The starting design is a nanobody that sits against a bacterial RNA-binding S4 domain protein, using all three CDR loops and part of its framework.

Target sequence: MTNQLLNDQQTTIKLAQFLKWKGLVRTGGEAKLRIQGGEVFVNGILETRRGRKLITGDQVTIDYETYEVQL

Starting nanobody: DVQLVESGGGLVQPGGSLRLSCAASGFTGSILAMGWFRQAPGKEREFIGAISVSSGKTFYAVSVKGRFTISRDNSKNTLYLQMNSLRPEDTAVYYCAAWVRTEDYDEPANTYWGQGTLVTVSS

Here is the predicted structure of the unmutated complex.
């Protein structure tokens, strides 16, 4: 799973996919529940859409930590 | 009527502390998260930090991390901002925000704002 999202031509990643890729959630179902449950912020704004597209430089916050998206 | 009412602002010396409160009332939808923003004169509104209602977990902007603490009293539906080691650049109007679930998860949550409370940090 770790290298499937590291494509030189990839410009976006969906929020739920990003959380799984970084190992911050175990499954897509967990990502859905936590995103829709109000536990995830993007660039300081609560994000409830698990399909929110992220680009390099976006900042995702979950579990007390902020992670910068680098694609 | 949905209301967010901030209080606790005032004048404080550099290095001092201040605690802001935000009382939430009238919400019929589920509040998913609450947070604090600030706006200094002539600047855009700046995110300070937030707390997830379901998890109780908090996070903060880099500019205030280690100095500010967010907490929430579930029994009174009140959000707090404890501000320590205050600096003149923290001078701003501080706003409470609440994010409320919409019926359609494919739409962004609704954001509600308080009226703001002024914090002035000056000697």
């Amino acid at each position: 799973m770790t290298n499937q999202l590291l494509n030189d031509q990839q410009t976006t990643i969906k929020l739920a996919q990003f959380l799984k890729w970084k190992g911050l959630v175990r499954t897509g179902g967990e990502a859905k529940l936590r995103i829709q449950g109000g536990e995830v912020f993007v660039n300081g704004i609560l994000e409830t859409r698990r399909g929110r597209k992220l680009i390099t430089g976006d900042q995702v916050t979950i579990d007390y930590e902020t992670y910068e998206v680098q694609l | 009527d949905v209301q967010l009412v901030e209080s606790g602002g005032g004048l404080v010396q550099p290095g001092g502390s201040l605690r802001l409160s935000c009382a939430a009332s009238g919400f019929t939808g589920s509040i998913l998260a609450m947070g604090w923003f600030r706006q200094a004169p002539g600047k855009e509104r700046e995110f300070i930090g937030a707390i997830s209602v379901s998890s109780g977990k908090t996070f903060y902007a880099v500019s205030v991390k280690g100095r500010f603490t967010i907490s929430r009293d579930n029994s009174k539906n009140t959000l707090y901002l404890q501000m320590n080691s205050l600096r003149p650049e923290d001078t701003a109007v501080y706003y409470c925000a609440a994010w409320v679930r919409t019926e359609d998860y494919d739409e962004p949550a609704n954001t509600y704002w308080g009226q703001g409370t002024l914090v002035t940090v000056s000697s």

Residues are numbered sequentially along each chain, not by an antibody scheme. The binder's Leu32, Ala33, Ala50, Phe59 and Trp99 gather around a hydrophobic patch formed by target Phe41 and Leu46. CDR2 also runs along target Gly37 to Glu39 and reaches Asp63 and Tyr64, while CDR3 meets target Gln36 and Arg49. All structures and changes in binding described here are computed, not measured. Each trial alters the parent, meaning the best design so far, and is compared with it.

Problem: Binder Asp106, in CDR3, only grazes target Arg49. What does D106G do?

Solution: It is predicted to be tolerated, and the parent stays. Glycine grazes the same arginine, which suggests that the acidic side chain contributes little.

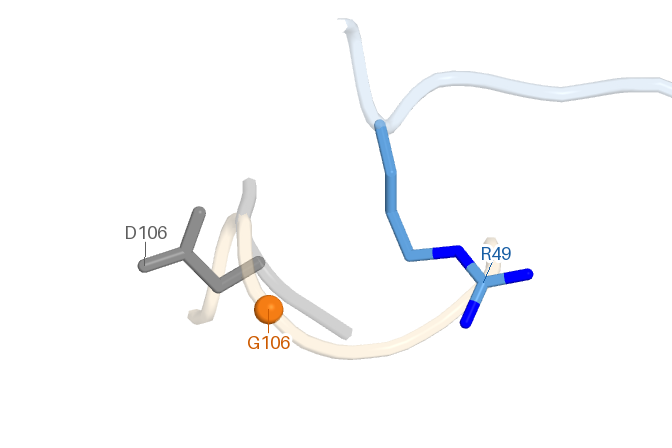
D106G beside target Arg49, with the old side chain in gray, the new one in orange and target residues in blue. In every panel, a dashed line is a polar contact in that particular model; the text counts only contacts that most of the models share.

Problem: Binder Ser54, in CDR2, hydrogen-bonds to the backbone of target Gly37. How does S54R fare?

Solution: It is predicted to improve binding and joins the parent. Arginine lies against target Gly37, hydrogen-bonds to the backbone of target Leu33 and forms a salt bridge with target Glu39. Binder Trp99 also gains contact with target Ile45. The long, positive side chain probably helps by reaching partners that serine cannot.

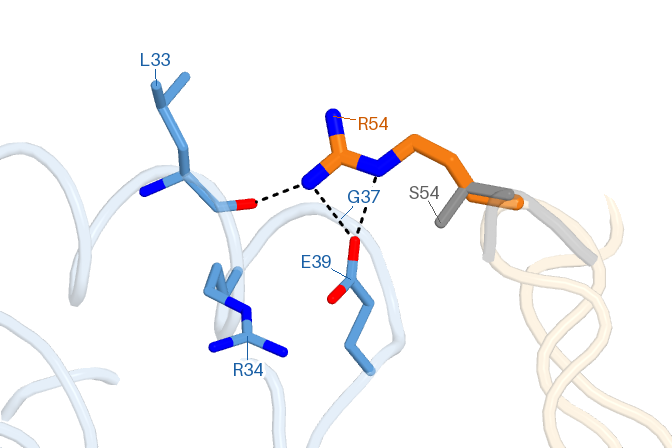
S54R with target Leu33, Arg34, Gly37 and Glu39.

Problem: Nearby in CDR2, binder Ser52 hydrogen-bonds to the backbone of target Gly38. What follows from S52R?

Solution: The variant is predicted to bind far worse and is set aside. No reliable bound arrangement emerges, so the reason is an inference: arginine may be too large for a spot where serine sits close to the target backbone.

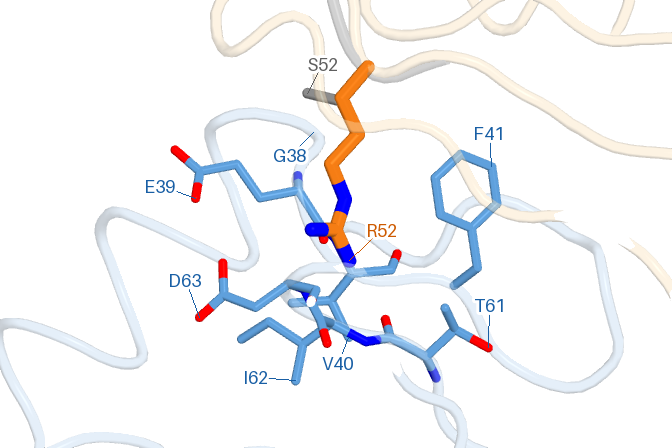
S52R laid onto the parent's pose, near target Gly38, Glu39 and Phe41.

Problem: Binder Leu32, in CDR1, rests on target Leu46, and binder Phe59, in CDR2, on target Phe41 and Thr61. What is the effect of L32T+F59Q?

Solution: The pair is predicted to be severely damaging and is dropped. The binder cannot be placed with confidence. Both substitutions make hydrophobic contact residues more polar, a plausible cause, but this trial cannot divide the blame.

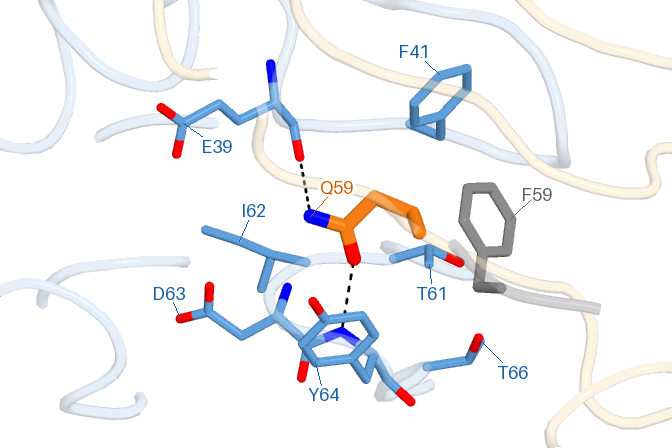
F59Q with target Phe41, Thr61 and their neighbors.

Problem: Binder Leu32 touches target Leu46, while binder Arg54 engages target Leu33, Gly37 and Glu39. How does L32T+R54Q compare with the parent?

Solution: It is predicted to bind much more weakly, with no dependable pose, so the parent stands. Threonine has less hydrophobic reach than leucine, and glutamine cannot form a salt bridge. Either loss, or both, could be responsible.

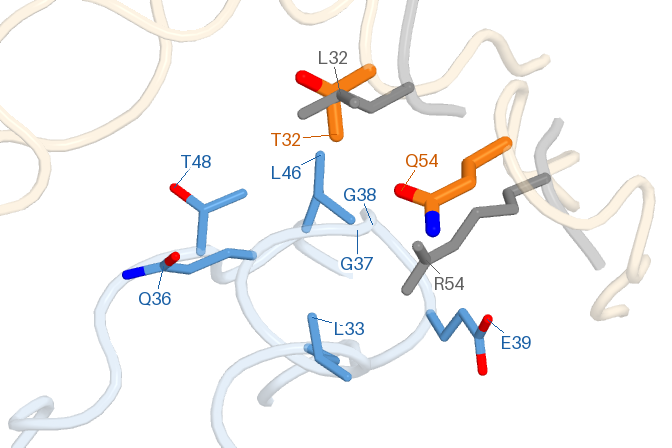
L32T+R54Q with target Leu33, Gly37, Glu39 and Leu46.

Problem: Binder Gly29, in CDR1, has no lasting contact with the target, and binder Tyr105, in CDR3, leans on target Gln36. What does G29S+Y105P do?

Solution: It is predicted to be advantageous, and both substitutions are carried forward. Ser29 likewise makes no lasting contact, and Pro105 only brushes target Gln36, Thr48 and Arg49. These contacts do not explain the gain. Either substitution might steady its loop, but neither is tested alone.

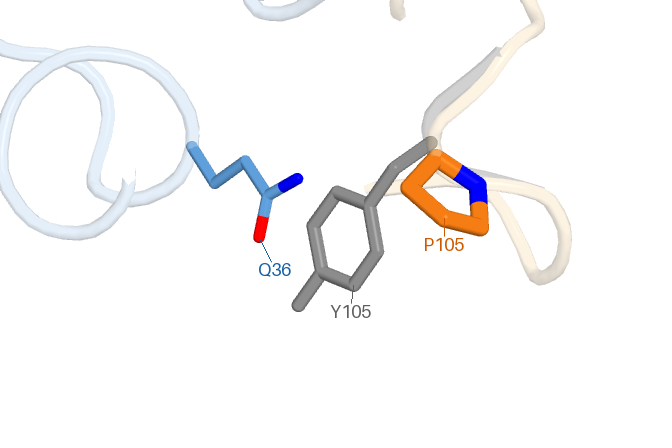
Y105P beside target Gln36.

Problem: Binder Ala33, in CDR1, sits against target Phe41 and Leu46. What happens when A33G removes its methyl group?

Solution: The variant is predicted to bind more tightly and becomes the parent. Glycine keeps only a faint contact with target Leu46, so the contacts offer no direct explanation. Extra room or backbone freedom may let neighboring residues settle onto the patch.

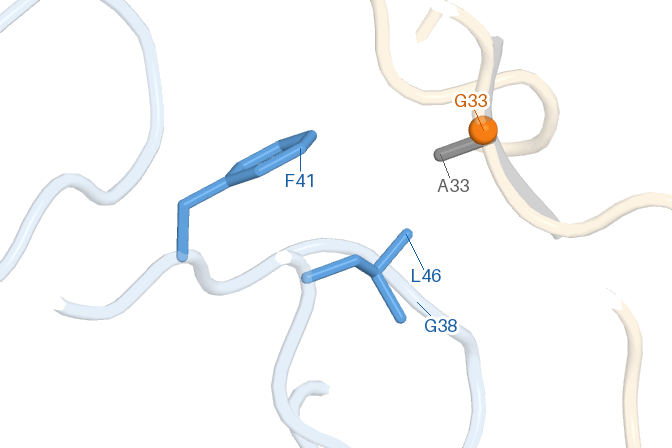
A33G with target Gly38, Phe41 and Leu46.

Problem: Binder Lys57, in CDR2, touches target Asp63 and Tyr64, forms a salt bridge with that aspartate, and lies near the positive target Arg34. How does K57Y fare?

Solution: It is predicted to bind better and is kept. Tyrosine hydrogen-bonds to the backbone of target Glu39 and Thr61, and spreads across those residues and target Phe41, Ile62, Asp63 and Tyr64. Binder Ser52 also gains contact with target Phe41. The benefit could come from this broader fit or from removing a positive charge near target Arg34.

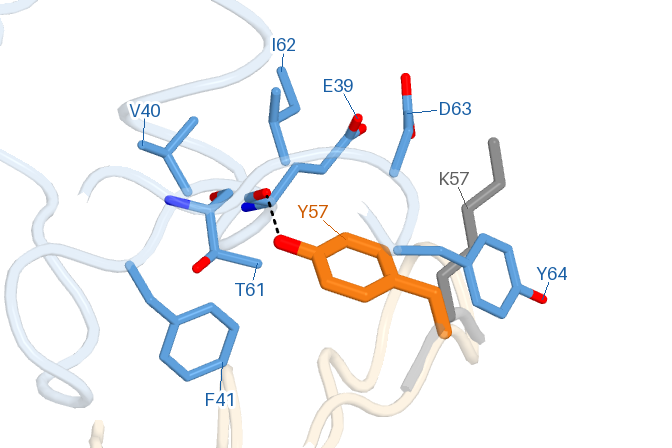
K57Y with target Glu39, Phe41 and Thr61 to Tyr64.

Problem: Binder Leu32 meets target Leu46, and binder Arg54 bonds to target Leu33 and Glu39. What if L32F+R54Y makes both aromatic?

Solution: This is predicted to impair binding greatly and is not kept. No trustworthy complex is obtained. Phenylalanine may crowd the leucine's site, and tyrosine gives up the charge that pairs with target Glu39, but the two effects cannot be separated.

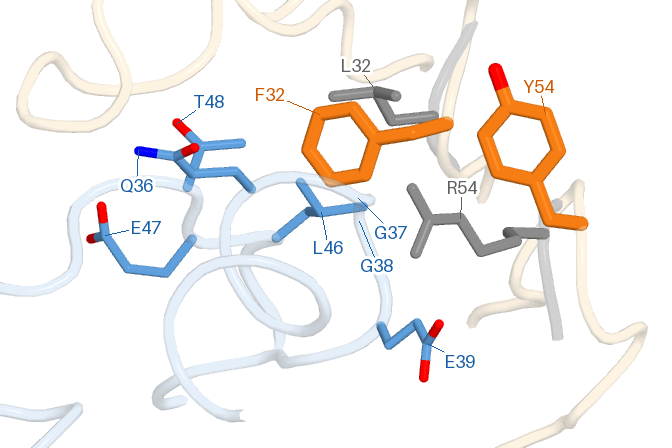
L32F+R54Y laid onto the parent's pose, near target Gly37, Glu39 and Leu46.

Problem: Binder Tyr57 covers target Glu39, Phe41 and Thr61 to Tyr64, while binder Ala109, in CDR3, skims target Leu46 and Thr48. What comes of Y57S+A109V?

Solution: The pair is predicted to be tolerated, leaving the parent in place. Ser57 touches only target Asp63 and Tyr64. Val109 rests on target Thr48, to which the backbone of binder Pro105 now hydrogen-bonds, while binder Phe37 loses contact with target Ile45. Gains may offset losses, or the tyrosine's contacts may matter less than their extent suggests.

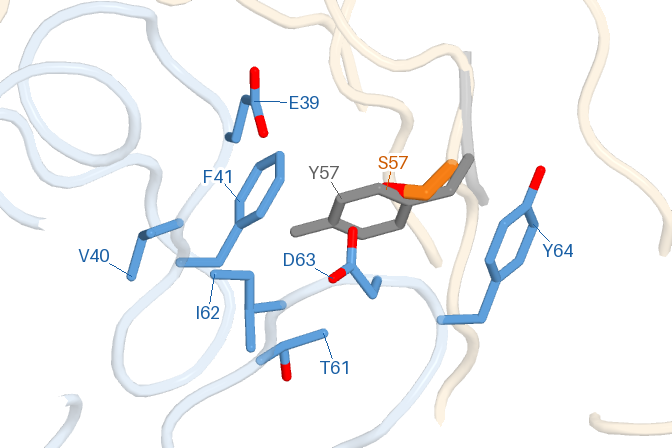
Y57S with target Glu39, Phe41, Asp63 and Tyr64.

Problem: Binder Ile51, in CDR2, makes only glancing contact with target Phe41. What does I51P do?

Solution: It is predicted to be highly damaging and is discarded, with the binder's placement left uncertain. Proline restricts the backbone and removes an amide hydrogen, so it probably distorts the stretch that positions binder Ala50 and Ser52.

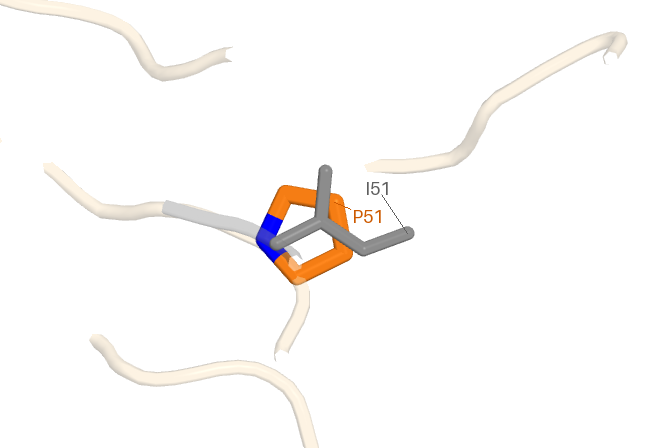
I51P laid onto the parent's pose, with no target residue close enough to be drawn.

Problem: In the current parent, binder Pro105 lies against target Gln36. How does P105A compare?

Solution: It is predicted to bind about equally well, and proline stays. Alanine keeps the contact with target Gln36, which suggests that the rigid proline ring is not essential here.

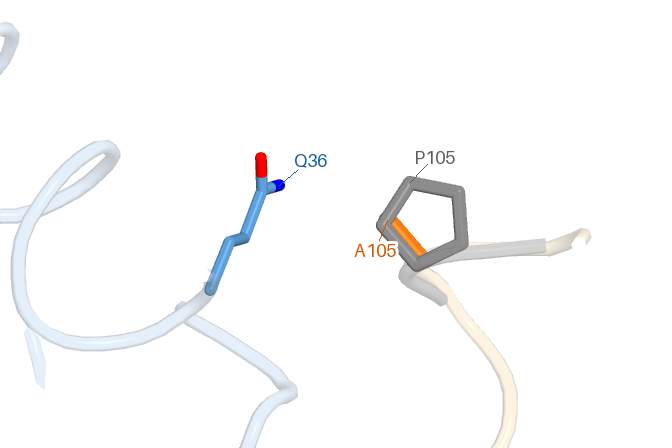
P105A beside target Gln36.

Problem: Binder Ala50, in CDR2, touches target Phe41. What is the effect of a larger hydrophobic side chain, A50L?

Solution: The variant is predicted to bind far more weakly and is rejected. The binder shifts, and Leu50 meets target Gly38 instead. Binder Leu32 moves from target Leu46 to Gln36, and binder Phe47 from target Gly44 to Phe41. Leucine apparently cannot fit where alanine does, and displaces the surrounding interface.

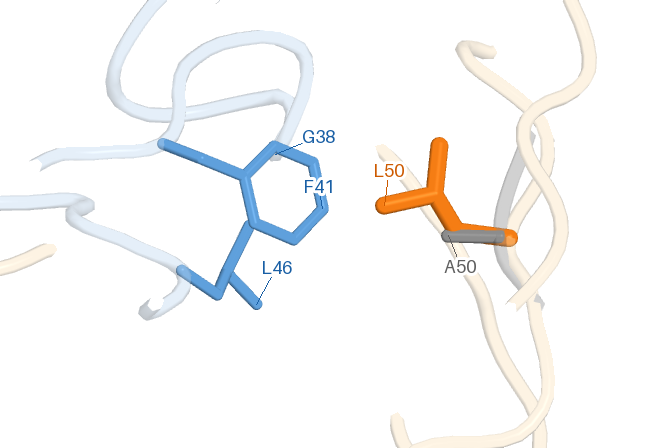
A50L with target Gly38, Phe41 and Leu46, the parent laid onto the variant's pose.

Problem: Binder Ser55, in CDR2, lightly touches target Glu39. What does S55R bring?

Solution: It is predicted to impair binding, so serine stays. Arginine forms a salt bridge with target Glu39 but comes close to target Arg34. Binder Arg54 loses its hydrogen bond to target Leu33, and binder Tyr57 its hold on target Glu39. Repulsion and disturbed neighbors likely outweigh the new bridge.

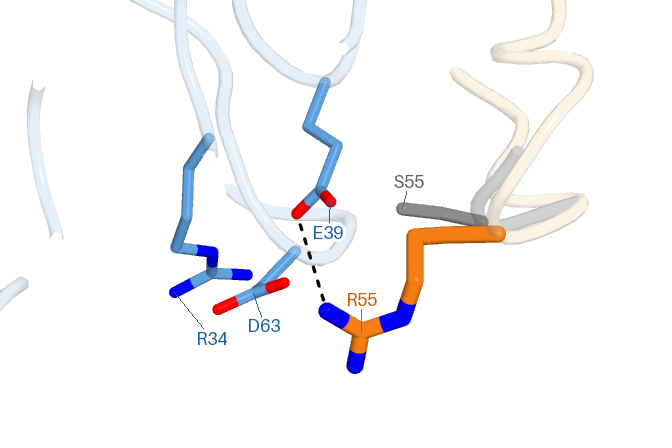
S55R with target Arg34, Glu39 and Asp63.

Problem: Binder Phe59 now contacts target Phe41, Gly44 and Thr61. How does F59Q fare on its own?

Solution: It is predicted to bind much worse and is dropped. Glutamine still touches target Phe41 and Thr61, even hydrogen-bonding to the latter, but no longer meets target Gly44. Binder Tyr57 loses contact with target Thr61 and Ile62, and binder Phe37 with target Ile45. A hydrogen bond seems a poor replacement for an aromatic ring on this surface.

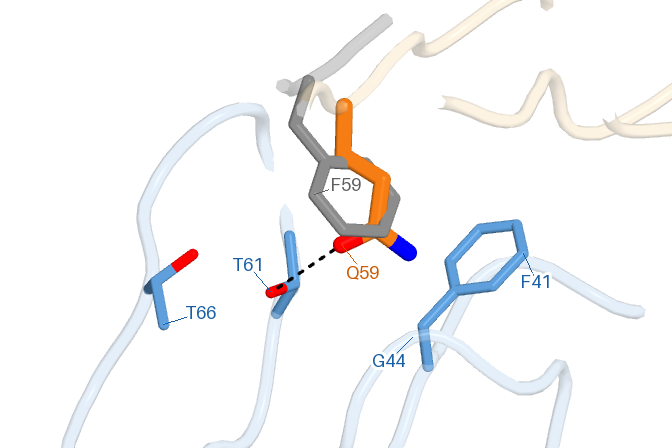
F59Q with target Phe41, Gly44, Thr61 and Thr66.

Problem: Binder Leu32 nestles against target Leu46. What happens when L32I swaps it for its isomer?

Solution: The substitution is predicted to be severely damaging, and leucine is retained. No convincing pose is found. Since size and hydrophobicity hardly change, shape is the likely issue: isoleucine branches nearer the backbone. Such sensitivity could also account for the earlier pairs that replace this leucine.

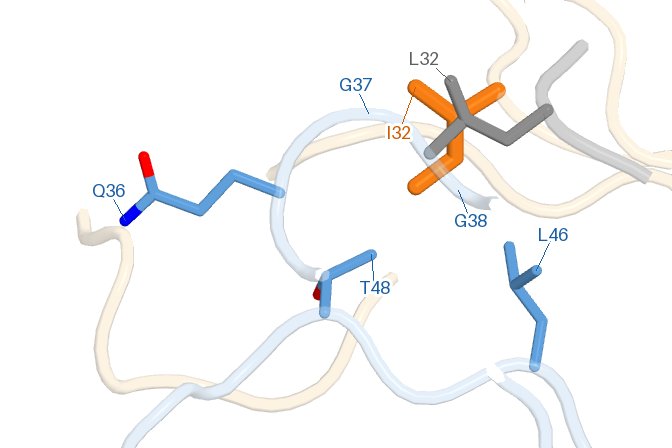
L32I with target Gln36, Leu46 and Thr48.

Problem: Binder Tyr57 hydrogen-bonds to target Glu39 and Thr61 and covers the surface around them. What does Y57S do alone?

Solution: It is predicted to be tolerated, and the parent keeps tyrosine. Serine contacts only target Asp63 and Tyr64, without those hydrogen bonds. The earlier gain from K57Y therefore probably owes more to removing lysine, with its charge near target Arg34, than to adding the ring.

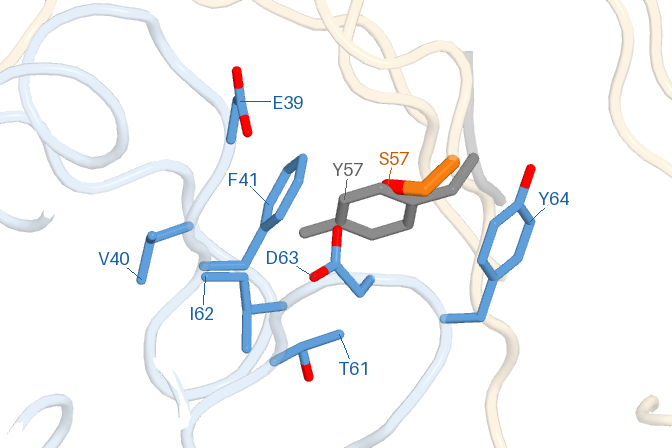
Y57S with target Glu39, Phe41 and Thr61 to Tyr64.

Problem: Binder Ser55 sits just within reach of target Glu39. What follows from S55F?

Solution: The variant is predicted to bind far worse and is set aside. Phenylalanine presses on target Glu39, while binder Arg54 loses its contacts with target Leu33 and Gly37, and binder Phe37 loses target Ile45. Both large residues tried at this position disturb binder Arg54, which points to crowding.

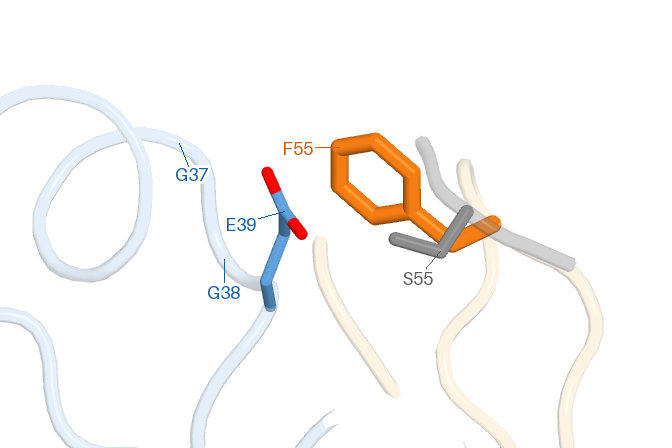
S55F with target Gly37, Gly38 and Glu39.

Problem: Binder Ser52 hydrogen-bonds to target Gly38 and touches target Phe41, while binder Phe59 lies on target Phe41, Gly44 and Thr61. How does S52R+F59Y fare?

Solution: It is predicted to impair binding sharply and is not adopted. The complex cannot be modelled reliably. S52R alone behaves similarly in an earlier parent and may be sufficient cause, so the effect of the added hydroxyl in F59Y remains unknown.

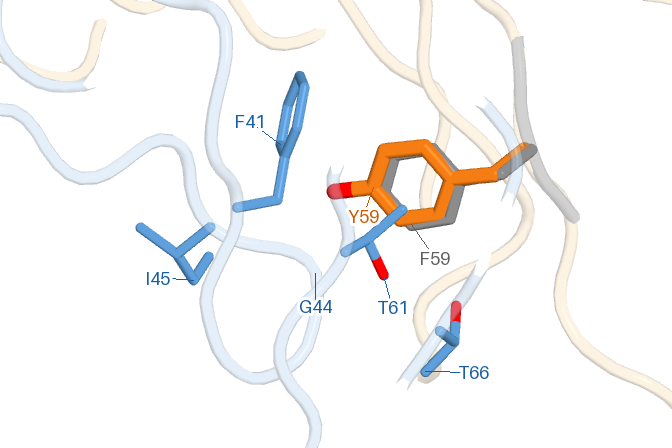
F59Y laid onto the parent's pose, near target Phe41, Gly44 and Thr61.

The best design of the series carries G29S+A33G+S54R+K57Y+Y105P. It is predicted to bind far better than the starting design, and its interface is modelled with confidence.

Final nanobody: DVQLVESGGGLVQPGGSLRLSCAASGFTSSILGMGWFRQAPGKEREFIGAISVRSGYTFYAVSVKGRFTISRDNSKNTLYLQMNSLRPEDTAVYYCAAWVRTEDPDEPANTYWGQGTLVTVSS

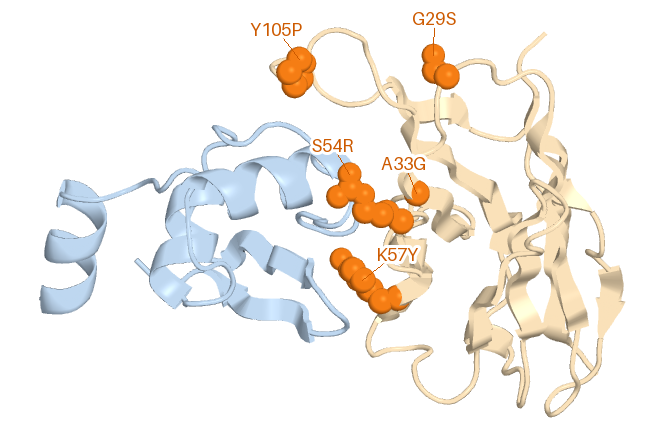
The whole final complex, with the target in pale blue, the binder in pale orange and side chains that differ from the start as orange spheres.

Against this target, the predictions favor a closely fitted hydrophobic center over target Phe41, Gly44, Ile45 and Leu46. On the binder, that means leucine at 32, phenylalanine at 59, and small residues beside them: glycine at 33 and alanine at 50. Binder Phe37, Phe47 and Trp99 complete this surface, though none is varied here.

Along target Gly37 to Glu39, the predictions favor small serines at binder positions 52 and 55, with an arginine at 54 that reaches target Glu39 and the backbone of target Leu33. Binder position 57 does better with tyrosine than with lysine, and serine serves about as well as tyrosine. The CDR3 positions tried are forgiving, accepting proline or alanine at 105 and aspartate or glycine at 106.

The binder changes they disfavor are bulk at 50, 52 or 55, proline at 51, glutamine at 59, even a conservative replacement of Leu32 and, probably, positive charge close to target Arg34.